Nanobody variants against a BEACH domain-containing protein

The starting design is a 120-residue nanobody that meets its target, a BEACH domain-containing protein from Actinomycetes, with all three CDR loops. Every structure and binding outcome here is computed, and none is measured in the lab.

Target sequence: MQLITAFDTAFGEFDRLVHEVRDDQWHAATPCADWSVRELVNHLVSEHLWAPHLLGGATLEDVGDRFDGDVLDGDPVLAWERAATASYPAFHREGALRGPVHVTGGEVPAPVYGWQMTADLAVHAWDLARGIEAEVIIPDELARTLHEQAEPEIPADGLPGLFGPPVEVPSSASPQDRLLALLGRRP

Starting design: QVQLVESGGGMVQPGGSLRLSCAASGFIIRRYDMSWVRRAPGKGPEWVSYILAVDDALIYADSVKGRFTISRDNAKNTLYLQMNSLKPEDTALYYCARFFLLGRKLYEYWGQGTQVTVSS

The predicted pose of the binder on its target:
């Protein structure tokens, strides 16, 4: 599966779900430990405010703490729309995926960053959907691709503070359920 | 236990060639994103080349493109860097790394490095 197709698929699903959040759901719990719906959306907004800078070659020092803390203010949906409007074109710009991206701890190729952002969008779209009692669709090819990329990196005990241990699933489990279970969710 | 052991460094004249090796143990090298990173005297780390697990994509820094070639031998669980047309600015300690990006945080396992010195 090509990265830009995967990104567009995950981005569209998260964007759809943000626009489905009702006013009384922003403080609802999500499957992400310690995150409400509002805190989960705040995370995605912050990441997508970072993206145009990182894809443009900015260092962490160049950005500083500009996107730390609460980036939603009084209107979470508008905050997402503004971040999305900056981030989506940044990933589609000619040459966006050719340079390095500066991250905490060093540099990575832009495609590696792109796949991580795709995984972040797809997995947290599921978390958001659970928080607002909506349905999510992670297409089979995308779920398989993300599972294959993550599986070697997920330890048997999970990643403390991020994921619980992988959850067992039946041999008949869908690709979506396999991905979520690998990352400690109970589909 | 993850271990990476680099070798093959040395002193060469400008225009010369070296082949670096990185013997990996404790994991299957084919399954992971791998890189060569260098640290010149008085400078921070600079990535040199990547090989990605997902599609074997080969990615090079502009400063080495056309001169360096990353490869791996899965049977020997070993990563290589063929360095041709070496320049004095290639002088550095070269590290093999296994890496993983989660969010915006890079997680890496490093070897101890092998010294490459290019001088007249």
């Amino acid at each position: 599966m090509q990265l830009i197709t995967a990104f567009d698929t995950a981005f569209g699903e998260f964007d759809r779900l943000v626009h489905e959040v009702r006013d009384d759901q922003w403080h609802a719990a999500t499957p992400c430990a310690d995150w409400s719906v509002r805190e989960l959306v705040n995370h995605l907004v912050s990441e997508h405010l970072w993206a145009p800078h990182l894809l443009g070659g900015a260092t962490l020092e160049d950005v500083g703490d500009r996107f730390d803390g609460d980036v939603l203010d009084g209107d979470p949906v508008l905050a997402w729309e503004r971040a999305a409007t900056a981030s989506y074109p940044a990933f589609h710009r000619e040459g966006a995926l050719r340079g390095p991206v500066h991250v905490t701890g060093g540099e990575v190729p832009a495609p590696v960053y792109g796949w991580q952002m795709t995984a972040d969008l797809a997995v947290h779209a599921w978390d958001l959907a659970r928080g607002i009692e909506a349905e999510v669709i992670i297409p089979d090819e995308l779920a398989r691709t993300l599972h294959e990329q993550a599986e070697p990196e997920i330890p048997a005990d999970g990643l403390p503070g991020l994921f619980g241990p992988p959850v067992e699933v039946p041999s008949s489990a869908s690709p979506q359920d396999r991905l979520l279970a690998l990352l400690g969710r109970r589909p | 236990q993850v271990q990476l052991v680099e070798s093959g460094g040395g002193m060469v004249q400008p225009g010369g060639s070296l082949r670096l090796s990185c013997a990996a143990s404790g994991f299957i090298i084919r399954r992971y994103d791998m890189s060569w990173v260098r640290r010149a005297p008085g400078k921070g780390p600079e990535w040199v080349s990547y090989i990605l697990a997902v599609d074997d994509a080969l990615i090079y820094a502009d400063s080495v493109k056309g001169r360096f070639t990353i490869s791996r031998d899965n049977a020997k669980n070993t990563l290589y860097l063929q360095m041709n047309s070496l320049k004095p600015e290639d002088t550095a300690l070269y590290y093999c790394a296994r890496f993983f990006l989660l969010g915006r945080k890079l997680y890496e396992y490093w070897g101890q490095g092998t010294q490459v010195t290019v001088s007249s």

Residues are numbered sequentially along each chain, without an antibody numbering scheme. CDR1 rests on target P152 and E153, and CDR2 on target P109, V112 and Q149. CDR3 runs along the target's V103 to P109 stretch and reaches the neighboring helices. Each mutant is made from the template, meaning the best design so far.

Does R104N compromise binding? In CDR3, binder R104 forms a salt bridge with target E47, lies against target W50 and L54, and pairs its backbone with that of target T104. Yes, predicted binding is badly compromised, and the mutant has no reliable placement. Asparagine is short and neutral, so it probably gives up both the charge pairing and the packing.

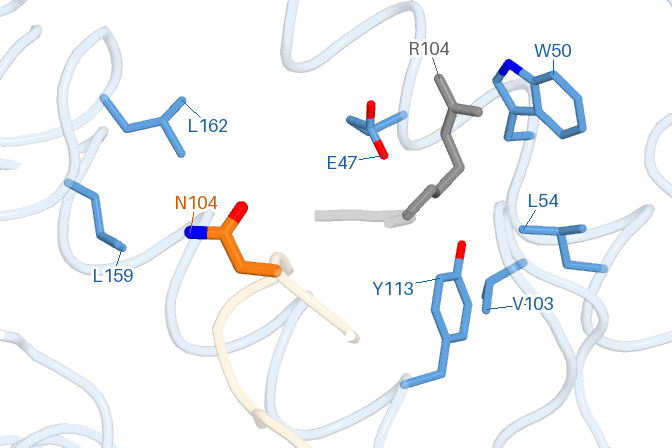
R104N is laid onto the template's pose, with the old side chain gray, the new one orange, and target residues including E47, W50 and L54 blue. These views use one predicted model apiece and draw its polar contacts as dashes; the description keeps to bonds found in a majority of the models.

Should R104K, at that same position facing target E47, be a priority? There is no particular reason, since predicted binding is about unchanged, and the template keeps arginine. Lysine preserves the salt bridge, the packing and the backbone pairing, which suggests that either long, positive side chain can serve.

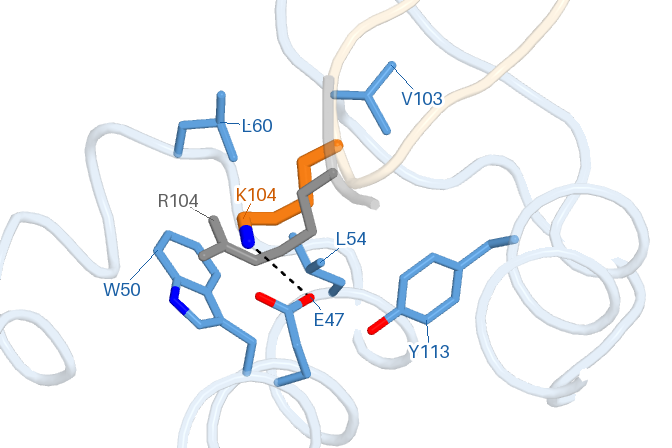
R104K is shown with target E47, W50 and L54.

Is L106Y worth pursuing? Binder L106, in CDR3, makes a backbone hydrogen bond with target T104 and touches target G105, G106 and V108. No, it is predicted to bind far worse, with no dependable pose. A rigid ring may fit poorly so close to the target's backbone.

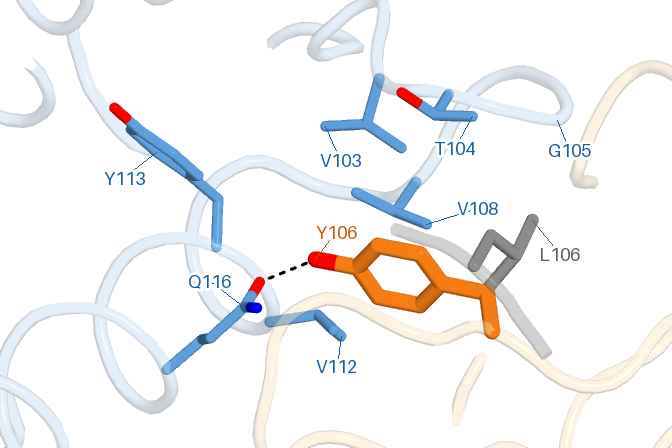
L106Y is shown with target T104, G105 and V108.

Is binding up, down or flat after Y50H? In CDR2, binder Y50 hydrogen-bonds to the backbone of target E107 and leans on target P109. Sharply down, in the prediction, and the complex is too uncertain to read. The smaller, more polar histidine may cover the proline less well.

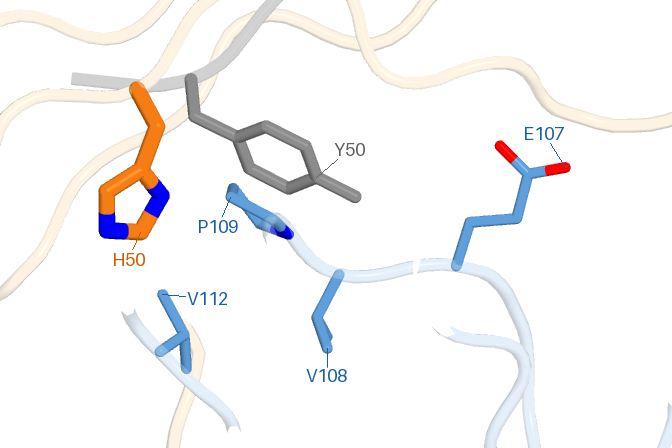
Y50H appears beside target E107 and P109.

Would L106F, replacing the leucine beside target G105 and V108, tighten or loosen the grip? It is expected to loosen it greatly, and no trustworthy pose emerges. Since phenylalanine fares like tyrosine, the ring seems a likelier problem than the hydroxyl.

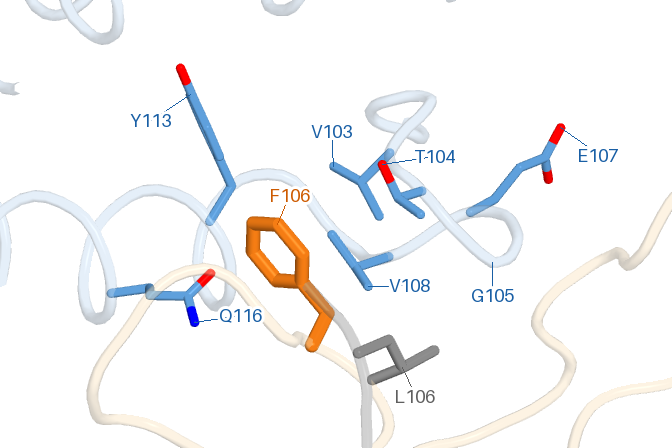
L106F appears beside target T104, G105 and V108.

Is L106S, which puts a small polar residue in that leucine's place, predicted to strengthen or weaken binding? It is predicted to weaken it severely, leaving the binder's placement unresolved. Serine is probably too short to preserve the packing against target V108.

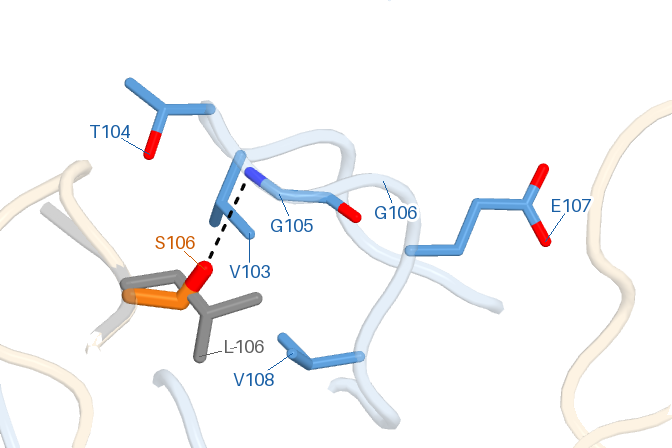
L106S is drawn with target G105, G106 and V108.

Does R31K+R104K+K105R compromise binding? Binder R31 in CDR1 touches target P152, binder R104 pairs with target E47, and binder K105 in CDR3 rests on target T104. Yes, modelled binding falls steeply, with no credible pose, although every charge is conserved. R104K alone is tolerated, so suspicion falls on the other two edits or on the combination.

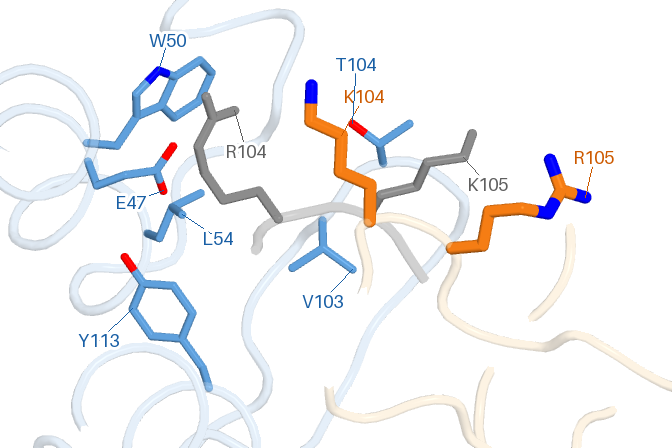
R104K and K105R are laid onto the template's pose near target E47, W50 and T104.

Should Y50I be a priority, given that it replaces the binder tyrosine touching target E107 and P109? No, predicted binding drops a long way, and the contacts cannot be read with confidence. A branched hydrophobic side chain apparently replaces tyrosine's broad ring no better than histidine does.

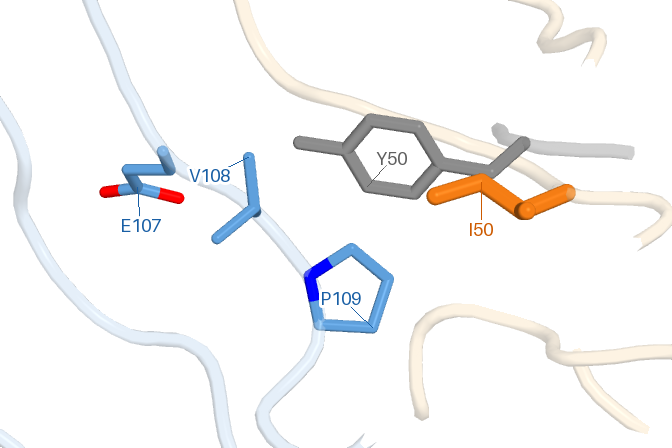
Y50I is drawn with target E107, V108 and P109.

Is Y32H worth pursuing? In CDR1, binder Y32 lies against target P152 and E153 and hydrogen-bonds to the proline's backbone. Yes, it is predicted to bind far better, and it becomes the template. H32 still touches P152 and now hydrogen-bonds to E153, while binder R98 gains a salt bridge with that same glutamate. The smaller ring may let these polar partners gather around the acidic side chain.

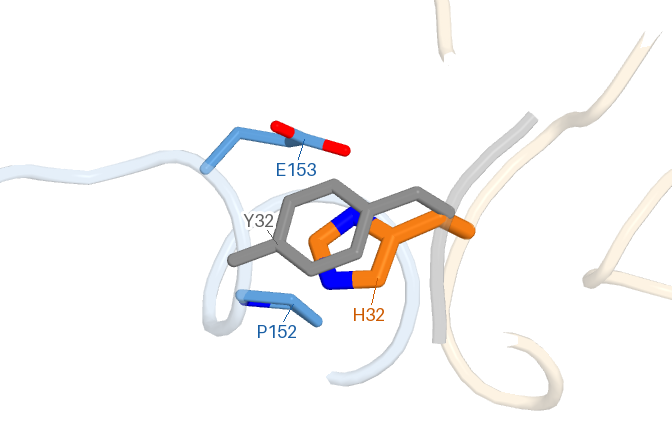
Y32H is shown with target P152 and E153.

Is binding up, down or flat after H32S, which removes the histidine contacting target P152 and E153? Down, as computed, so H32 stays. Serine only grazes E153, and although binder R98 gains a hydrogen bond to the backbone of target P152, that seems not to make up for so short a side chain.

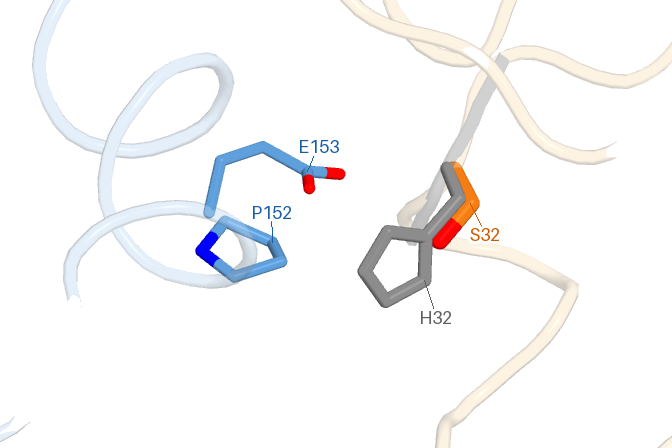
H32S is shown with target P152 and E153.

Would Y50F+F99K+R104Y tighten or loosen the grip? In this template, binder Y50 rests on target P109, binder F99 in CDR3 covers target V108, P109 and V112, and binder R104 pairs with target E47. The predicted grip is much looser, with no reliable pose. Placing a charge on a hydrophobic patch and removing a salt bridge are both plausible causes, but the three edits cannot be separated.

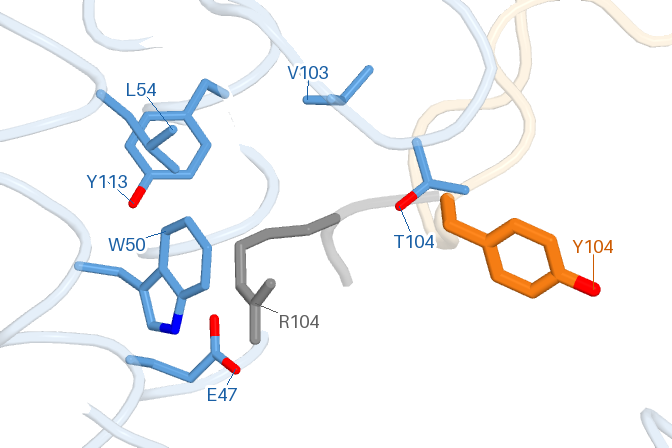
R104Y is laid onto the template's pose near target E47, W50 and L54.

Is K105F, replacing the binder lysine that rests on target T104, predicted to strengthen or weaken binding? It is predicted to weaken it. Phenylalanine touches the same threonine, so the contacts do not explain the loss.

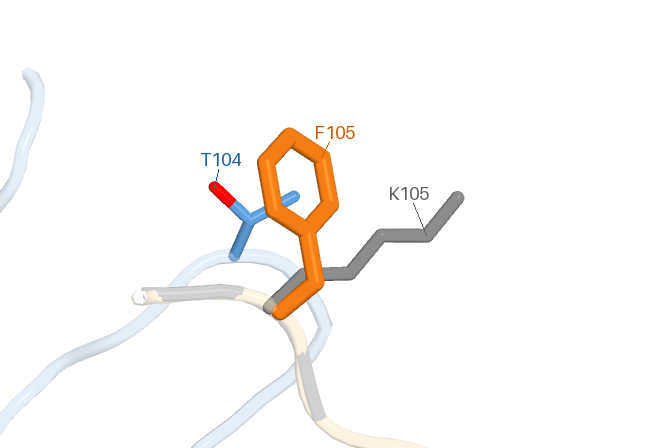
K105F appears beside target T104.

Does G103S compromise binding, when binder G103 in CDR3 only brushes target Q116? Yes, heavily in the prediction, and the binder finds no convincing position. The loop may need a backbone shape that favors glycine, or may lack room for a side chain.

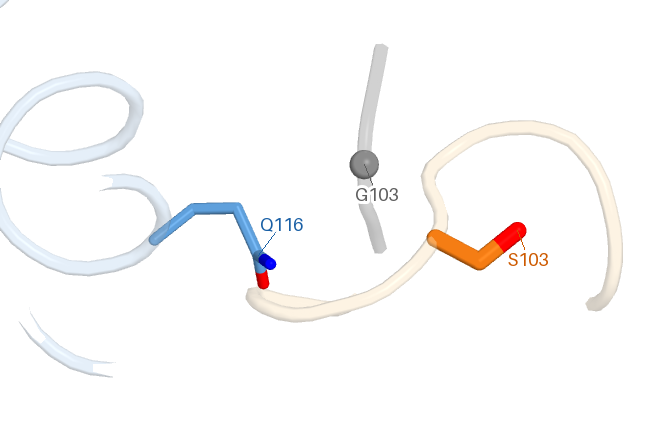
G103S is laid onto the template's pose beside target Q116.

Should A53K be a priority, when binder A53 in CDR2 has no consistent contact with the target? Yes, predicted binding rises, and the edit joins H32 in the template. K53 forms a salt bridge with target E153, lies along target Q149 and hydrogen-bonds to its backbone. Elsewhere, binder W47 gains a hydrogen bond to target E107. Lysine's length and charge probably engage partners that alanine cannot reach.

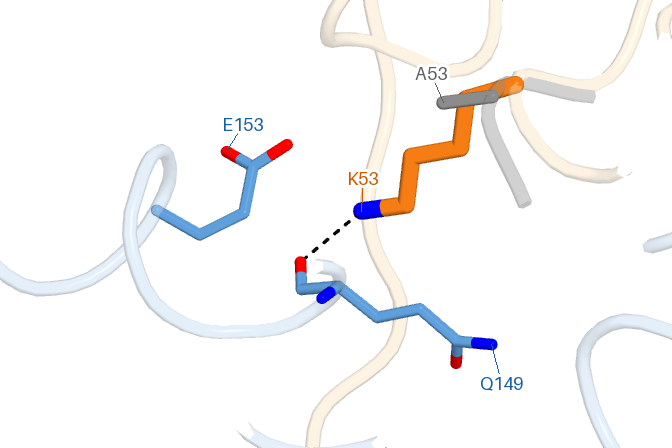
A53K is drawn with target Q149 and E153.

Is H32M+L102Y+L106K worth pursuing? Binder H32 contacts target P152 and E153, binder L102 in CDR3 touches target L162, and binder L106 sits against target T104, G105, G106 and V108. Yes, it is predicted to bind better, and all three edits enter the template.

M32 lies against P152 and E153 without histidine's hydrogen bond, and Y102 spreads over target L159, L162 and F163. K106 keeps the backbone pairing with T104, touches target G105, E107 and V108, and hydrogen-bonds to the E107 backbone. Binder R31 gains a hydrogen bond to the backbone of target E148, while binder R98 loses its salt bridge. Lysine's slim, flexible chain may supply the packing that serine lacks without the bulk of a ring, but no single edit can be credited with the gain.

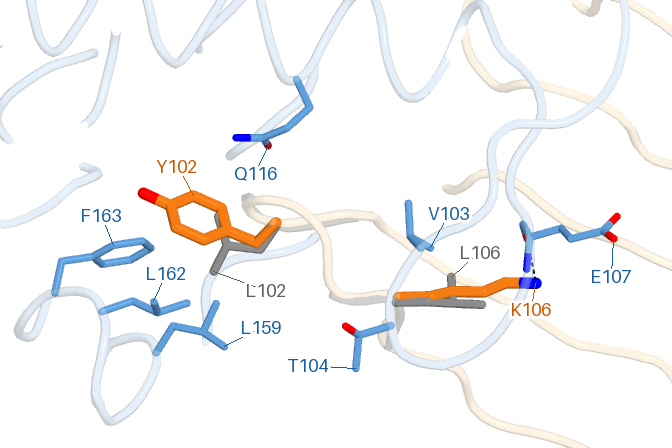
L106K and L102Y are shown with target T104, E107, L159, L162 and F163.

Would L101Y tighten or loosen the grip? Binder L101, in CDR3, nestles among target V103, V108, V112, Y113 and Q116. It is predicted to loosen it greatly, so leucine stays. Tyrosine touches the same residues, and binder Y102 gains contact with target Q116. However, binder R31 loses its bond to target E148, binder F99 leaves target V108, and binder R104 leaves target L54. The larger ring may be pushing the surrounding interface out of place.

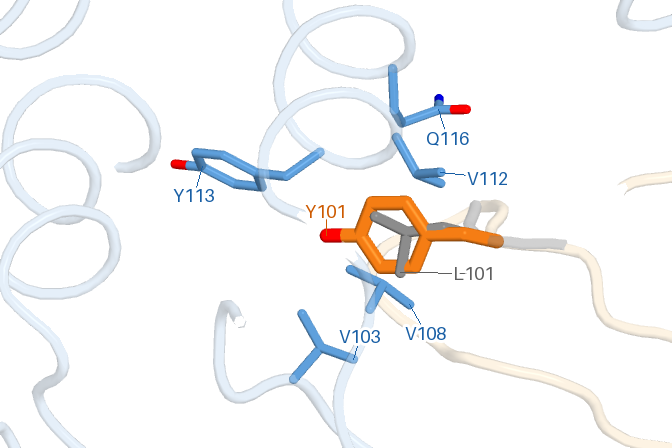
L101Y is drawn among target V103, V108, V112, Y113 and Q116.

The best design overall is Y32M+A53K+L102Y+L106K. It ranks far above the start in predicted binding, and its interface is modelled with confidence.

Final design: QVQLVESGGGMVQPGGSLRLSCAASGFIIRRMDMSWVRRAPGKGPEWVSYILKVDDALIYADSVKGRFTISRDNAKNTLYLQMNSLKPEDTALYYCARFFLYGRKKYEYWGQGTQVTVSS

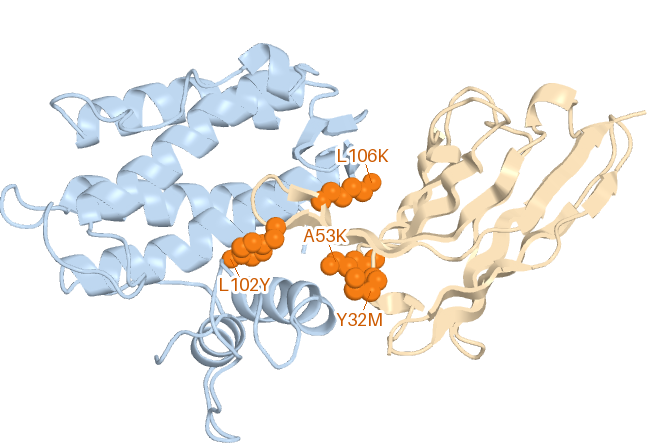
The whole final complex is shown with the target pale blue, the binder pale orange, and side chains that differ from the start as orange spheres.

What does this target want from a binder? The predictions favor a CDR3 whose positions 104 and 106 pair with the backbone of target T104. They favor leucine at binder 101 in the largely hydrophobic patch around target V112, glycine at 103, lysine at 105, and arginine or lysine at 104 to reach target E47. Binder 106 suits leucine or, in the combination tried, lysine. That combination also puts tyrosine at 102 against target L159, L162 and F163.

Binder Y50 and F99 cover target P109. Near target P152 and E153, the predictions favor lysine at binder 53 and histidine at 32, or methionine there alongside its companion edits. They argue against tyrosine at 101, aromatic rings at 106, phenylalanine at 105, serine at 32, 103 or 106, asparagine at 104, and histidine or isoleucine at 50. They also warn that several arginine and lysine swaps made together can be costly even when every charge is kept.